Scientist: An aspartate near the target's C terminus faces an arginine of our 90-residue minibinder. The target is an IPExxxVDY family protein from Tenacibaculum.

Target: MVTYTLNINELSINDYTLIGVQTVLDEYKLAYLLNKNLGTKFSKAVYNLDFTEKNHTFLYAVYEYKDTALGYDWFLITNTYRPTDKTEITTIFNKNNVVKYLVPEKKRIDYFLKIESGFDTEQIVKTIEKINKIPQIITSYEVEVESLKSKDFLIF

Starting binder: DNIMDQALDLYEKLPPSDKEKLLELMIQLSELFSLKARINAMAAAIKASSSSSAAAALKEEKYDLKKEYRKESFAVRQRIEEFMEEIEAQ

Modelled complex:
Amino acid sequence: MVTYTLNINELSINDYTLIGVQTVLDEYKLAYLLNKNLGTKFSKAVYNLDFTEKNHTFLYAVYEYKDTALGYDWFLITNTYRPTDKTEITTIFNKNNVVKYLVPEKKRIDYFLKIESGFDTEQIVKTIEKINKIPQIITSYEVEVESLKSKDFLIF
Amino acid sequence: DNIMDQALDLYEKLPPSDKEKLLELMIQLSELFSLKARINAMAAAIKASSSSSAAAALKEEKYDLKKEYRKESFAVRQRIEEFMEEIEAQ
């Protein structure tokens, strides 16, 4: 059996660090606590990350912060879409079981923290340590982007 | 080995009809890498910008390019997967 490979990892834009955050906080409260504890200045972006499937648009909230001193762009992205339209709920989703994940292989992650153009190891460790000290955070950890099946959904 | 080198190696081993399909994929890959280079150039332009309003406009344009790249990258990945399955089934 002849096997051939084409290395599609080269198609990725892998110029960022990705940190997964597990928490029950909503995005506004998480952004506030990150600003307080990390010294960031996250604010709601003028856009959402949007996808259309089967004539329905799914929106994922984005908060952003430009660190002009160090030249990094930070993004806080929700991993979940929950419908607010009752028509959408009864048509696409079941009332009792309706969440559409941005990255379905990482359902335990509630939010992604994306940092362009990527942190070095020391910066990642310090950032995760600061996040994990916030009492309302269950955990946070670095996500290996190359291992994600849904990595294209994080191009924005 | 980069994906274009891998594609050239594969090309040498395929029958003519599969070679034609692979060439179409290689054209799509080349266009995709050109778009990626444009995105990288836009990032450099944003870094060099001296005006916050100019930077904001450039960031919106970069977002649109990245959104286009996301769509095209996804389509090309799917075509590559389908193509590789077809040639392995033969």

Colleague: Every structure and effect I describe is computed, not measured. Each design modifies the template, our best binder so far.

Scientist: Would Ala56 to Asp, Lys59 to Arg and Tyr63 to His make binding worse or better?

Colleague: Better, in the prediction, so this becomes the template. Positions 56 and 59, previously making little contact, form salt bridges with target Lys66 and Asp73 respectively. His63 still rests against target Tyr47 and Phe156 but loses a hydrogen bond. Charge pairing plausibly helps, though no change is isolated.

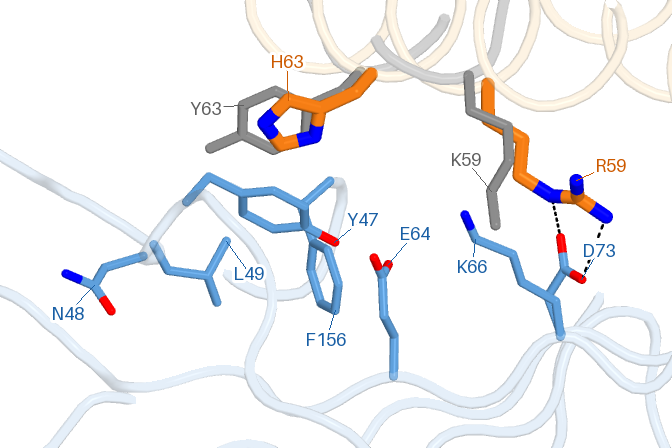
Tyr63 to His and Lys59 to Arg near target Tyr47, Asp73 and Phe156, with old side chains gray, new ones orange and target residues blue. Only one of the repeated predictions is pictured each time, with dashes for its possible hydrogen bonds; the discussion ignores those that don't recur across predictions.

Scientist: Is Leu10 to Glu, with Lys36 to Arg and Lys47 to Gln, a downgrade?

Colleague: Yes, a large predicted downgrade. Arg36 keeps lysine's hydrogen bonds and position 47 stays peripheral, but binder positions 10 and 13 lose contact with target Tyr4. A carboxylate probably suits that ring less than leucine does.

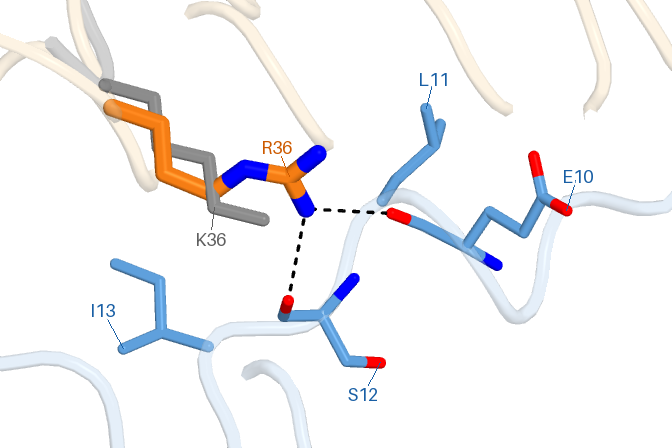
Lys36 to Arg beside target Glu10, Ser12 and Ile13.

Scientist: How do Arg59 to Met, Arg70 to Gln and Val76 to Ile affect affinity?

Colleague: No discernible effect is predicted, so the template stays. Met59 trades its salt bridge for broader packing, Gln70 still hydrogen-bonds to target Ile155's backbone, and Ile76 loosens contact with target Leu11. Gains and losses may cancel.

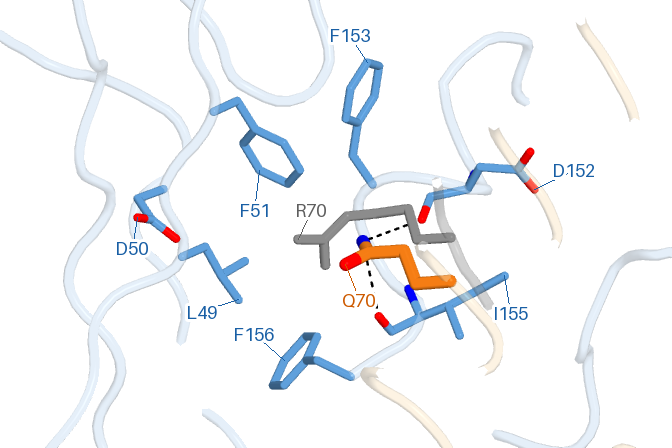
Arg70 to Gln near target Phe51, Asp152 and Ile155.

Scientist: With Gln6 to His, Lys66 to Arg and Phe74 to Leu, do we lose affinity?

Colleague: Yes, predicted affinity falls sharply. In the template, Gln6 hydrogen-bonds to target Asn7's backbone, binder Lys66 pairs with target Glu116, and Phe74 is peripheral. This design cannot be placed reliably, leaving the cause unclear.

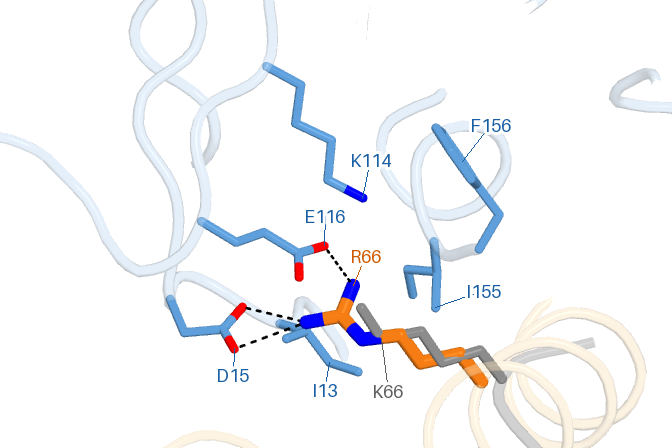
Binder Lys66 to Arg near target Lys114 and Glu116.

Scientist: After Lys62 to Arg, Arg70 to Trp and Val76 to Trp, does binding go down?

Colleague: Yes, modelled binding goes far down. Arg62 adds a salt bridge to target Asp15 and Trp76 still touches target Leu11. However, Trp70 loses arginine's hydrogen bond and its packing against target Phe51 and Asp152, suggesting the rigid ring fits poorly.

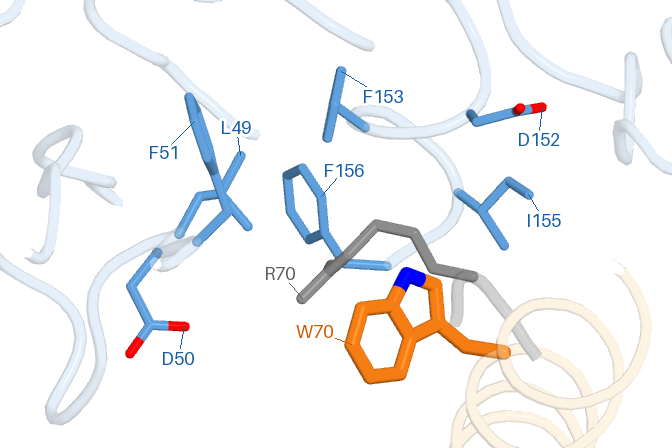
Arg70 to Trp near target Phe51 and Ile155.

Scientist: Is the target held less tightly after Asn2 to His, Ile3 to Arg and Ile80 to Trp?

Colleague: Yes, far less tightly by prediction, with no dependable pose. Asn2 is marginal, but both template isoleucines nestle against target Leu6 and Ile8, a hydrophobic patch that may reject charge or bulk.

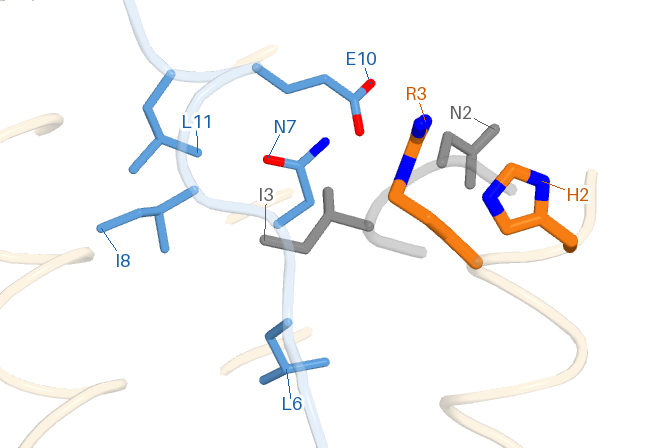
Ile3 to Arg and Asn2 to His, overlaid on the template's pose near target Leu6, Ile8 and Glu10.

Scientist: Would Lys13 to Arg, Lys67 to Met and Phe74 to Leu worsen binding or improve it?

Colleague: They are predicted to worsen it. Arg13 stays against target Tyr4, while Met67 gains target Phe156 and Leu74 gains target Asp152 and Phe153. Binder Arg70 exchanges some partners, but the contacts don't clearly explain the decline.

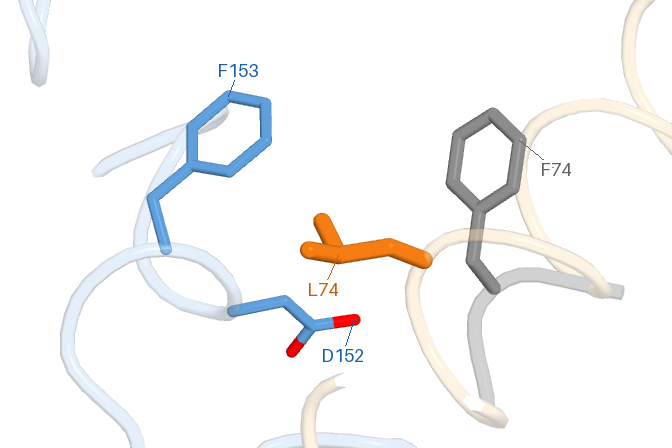
Phe74 to Leu beside target Asp152 and Phe153.

Scientist: Should Lys66 to His, Tyr69 to Asn and Glu88 to Leu count as a downgrade?

Colleague: Yes, a severe computed downgrade, and placement is uncertain. The template's Lys66 reaches target Glu116, and its Tyr69 lies against target Ile13 and Ile155. Shorter side chains may miss those partners. Glu88 has little contact to lose.

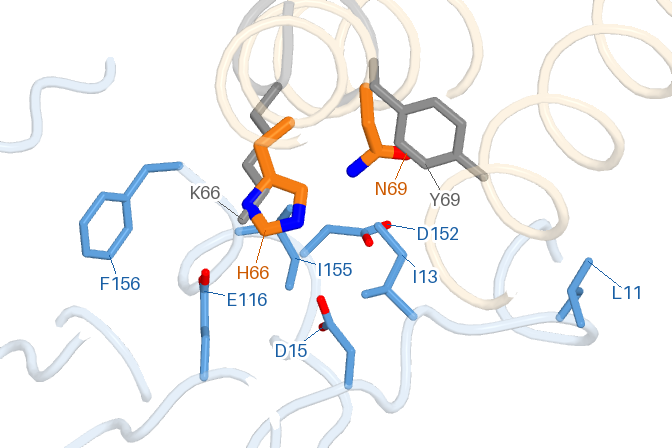
Lys66 to His and Tyr69 to Asn near target Ile13, Glu116 and Ile155.

Scientist: Evaluate Lys36 to Leu, Lys66 to Leu and Arg77 to Gln.

Colleague: Predicted affinity decreases greatly, and no trustworthy pose emerges. Leucine cannot supply Lys36's hydrogen bonds to the target backbone or binder Lys66's salt bridge, and glutamine lacks the charge pairing Arg77 with target Asp152. Any could matter.

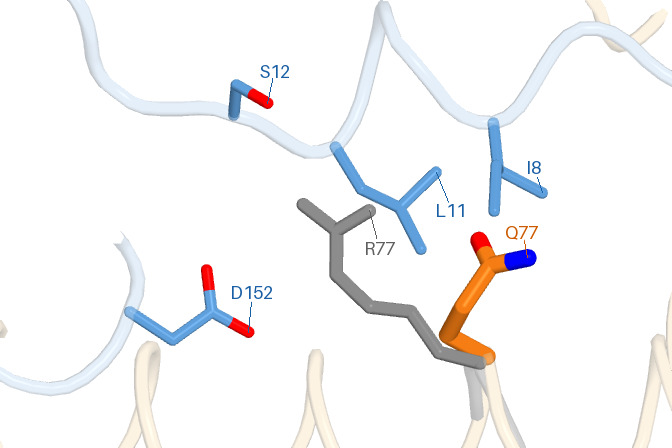
Arg77 to Gln, overlaid on the template's pose near target Ile8 and Asp152.

Scientist: If we change Phe33 to Tyr and Arg77 to Phe, do we lose affinity?

Colleague: Yes, a steep fall is expected, with the arrangement unresolved. The template's Arg77 links target Ile8, Ser12 and Asp152 through polar bonds that phenylalanine cannot make. Adding a hydroxyl to Phe33, beside target Leu11, might also cost something.

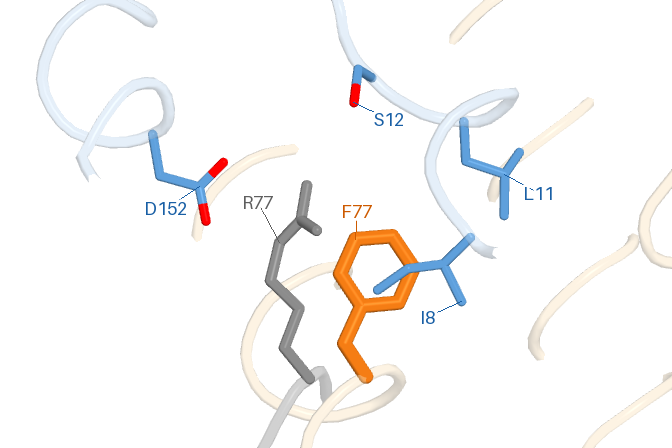
Arg77 to Phe near target Ser12 and Asp152.

Scientist: Does binding drop after Gln6 to Tyr, Leu10 to Trp and Phe33 to Asp?

Colleague: Yes, predicted binding drops heavily, and the binder shifts. Tyr6 leaves target Leu6 and Asn7 for Tyr4, which position 10 no longer holds. Asp33 only grazes target Glu10 and Leu11, plausibly because an acid suits neither.

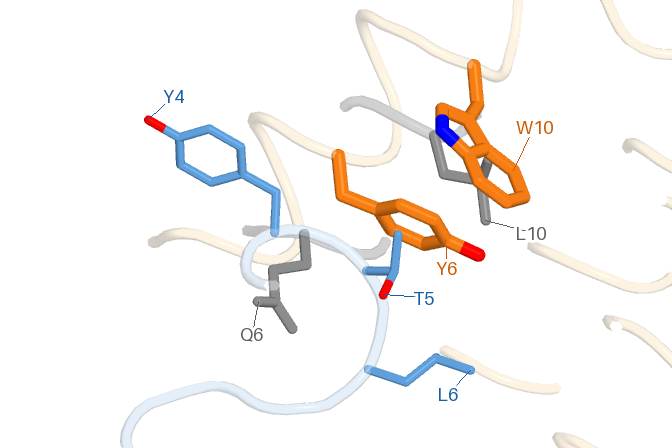
Gln6 to Tyr and Leu10 to Trp near target Tyr4 and Leu6, with the old binder overlaid on the new pose.

Scientist: Is binding looser with Lys13 to Leu, Tyr69 to Ile and Met84 to Tyr?

Colleague: Yes, much looser as modelled, without a reliable pose. Isoleucine cannot reproduce Tyr69's hydrogen bond to target Leu11's backbone. Lys13 and Met84 both touch target Tyr4 in the template, so that packing may suffer too.

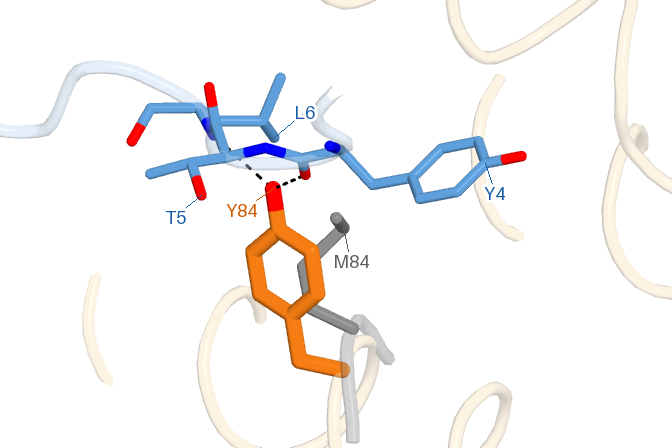
Met84 to Tyr beside target Tyr4 and Leu6.

Scientist: Would Asp56 to Glu and Ser73 to Asp make a worse binder or a better one?

Colleague: Far worse, the prediction says. Glu56 preserves the salt bridge to target Lys66. Binder Asp73, replacing a scarcely engaged serine, puts negative charge beside target Asp152, so repulsion is the likely cause.

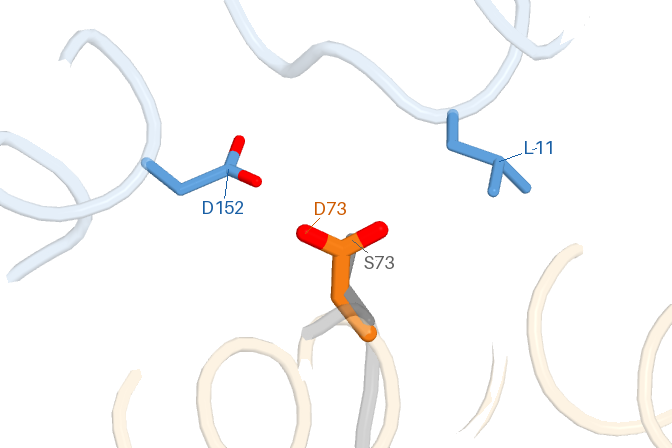
Ser73 to Asp near target Leu11 and Asp152.

Scientist: Is Asn40 to Tyr with Glu88 to Asn a downgrade?

Colleague: No, a predicted upgrade, and both enter the template. Neither old residue makes much contact. Tyr40 now reaches target Asp15, while Asn88 meets target Thr3 and hydrogen-bonds to Tyr4's backbone. Either extension of the interface could help.

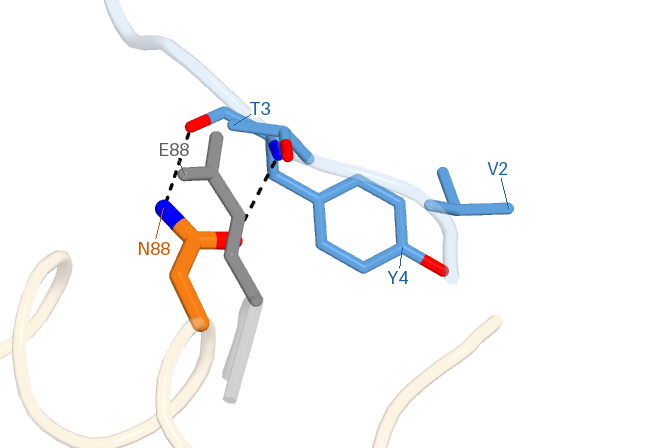
Glu88 to Asn beside target Thr3 and Tyr4.

Scientist: What do Tyr40 to Leu, Arg70 to Gln and Arg77 to Met do to affinity?

Colleague: Computed affinity decreases sharply, and the binder moves. Leu40 loses target Asp15, Gln70 disengages, and Met77 retains hydrophobic packing without the bridge to target Asp152. Gln70 also appears in the earlier neutral design, which casts more suspicion on the other two.

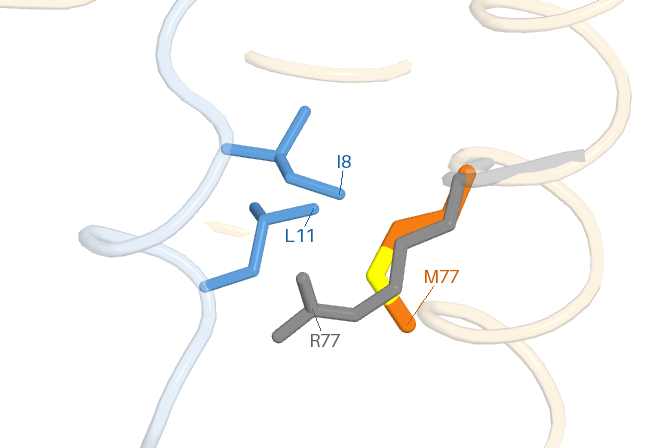
Arg77 to Met near target Ile8 and Leu11, with the old binder overlaid on the new pose.

Scientist: Do Lys62 to Phe and Ser73 to Tyr cost affinity?

Colleague: Yes, a great deal, by prediction. Tyr73 gains packing and a hydrogen bond to target Asp152, but Phe62 forfeits the salt bridge to target Glu116, and binder Asp56 loses its own. Those losses may outweigh the gains.

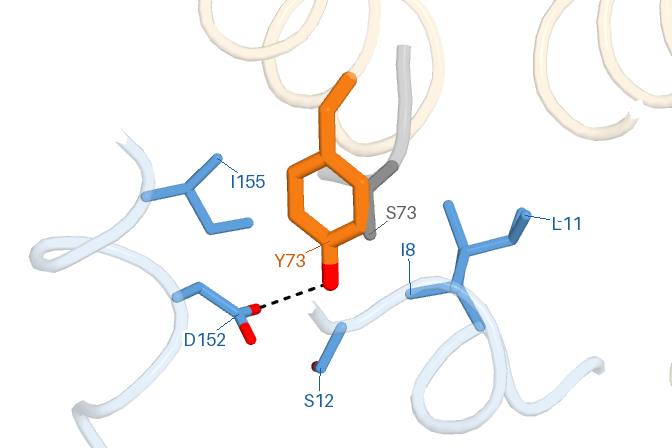
Ser73 to Tyr among target Ile8, Leu11, Asp152 and Ile155.

Scientist: After Ser73 to Ile, Phe74 to Ile and Asn88 to Met, does binding go down?

Colleague: No, predicted binding goes up, and all three are kept. Where their predecessors only brush the target, Ile73 packs against its Leu11 and Asp152, and Ile74 against its Asp152 and Phe153. Met88 loses asparagine's contacts. Closer central packing may compensate, although Leu74 makes similar contacts in an earlier, poorer design.

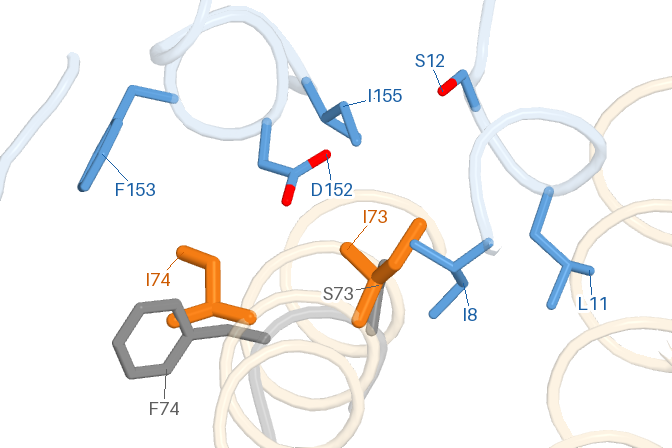
Ser73 to Ile and Phe74 to Ile near target Leu11, Asp152 and Phe153.

Scientist: Which design is best overall?

Colleague: That one, predicted to bind far better than the start, with a confidently modelled interface: DNIMDQALDLYEKLPPSDKEKLLELMIQLSELFSLKARIYAMAAAIKASSSSSAADALREEKHDLKKEYRKEIIAVRQRIEEFMEEIMAQ

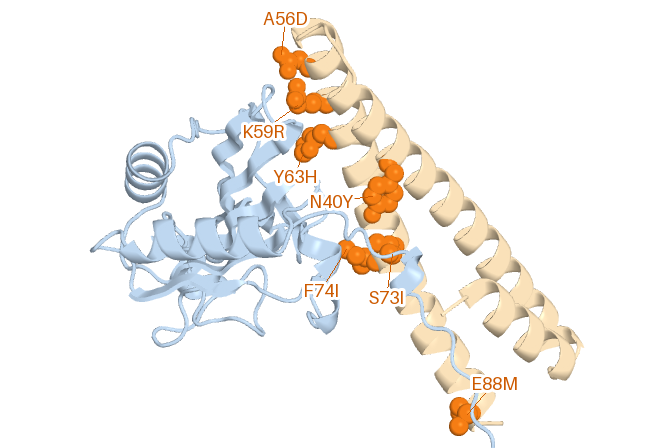
The final complex, target pale blue and binder pale orange, with side chains differing from the start as orange spheres.

Scientist: So what does this target want?

Colleague: The predictions favor hydrophobic binder residues at 3, 10, 33, 80 and 84, covering target Tyr4, Leu6, Ile8 and Leu11. They favor Arg77 opposite target Asp152, lysines at 62 and 66 opposite target Glu116, and Gln6, Lys36, Tyr69 and Arg70 hydrogen-bonding to the target backbone. Binder Tyr40, Asp56, Arg59, Ile73 and Ile74 add contacts, though each arrives with other changes, so individual credit is uncertain.

They disfavor designs with acids at binder positions 10, 33 or 73, tryptophan at 70 or 80, or replacements for the binder's Lys66 or Arg77.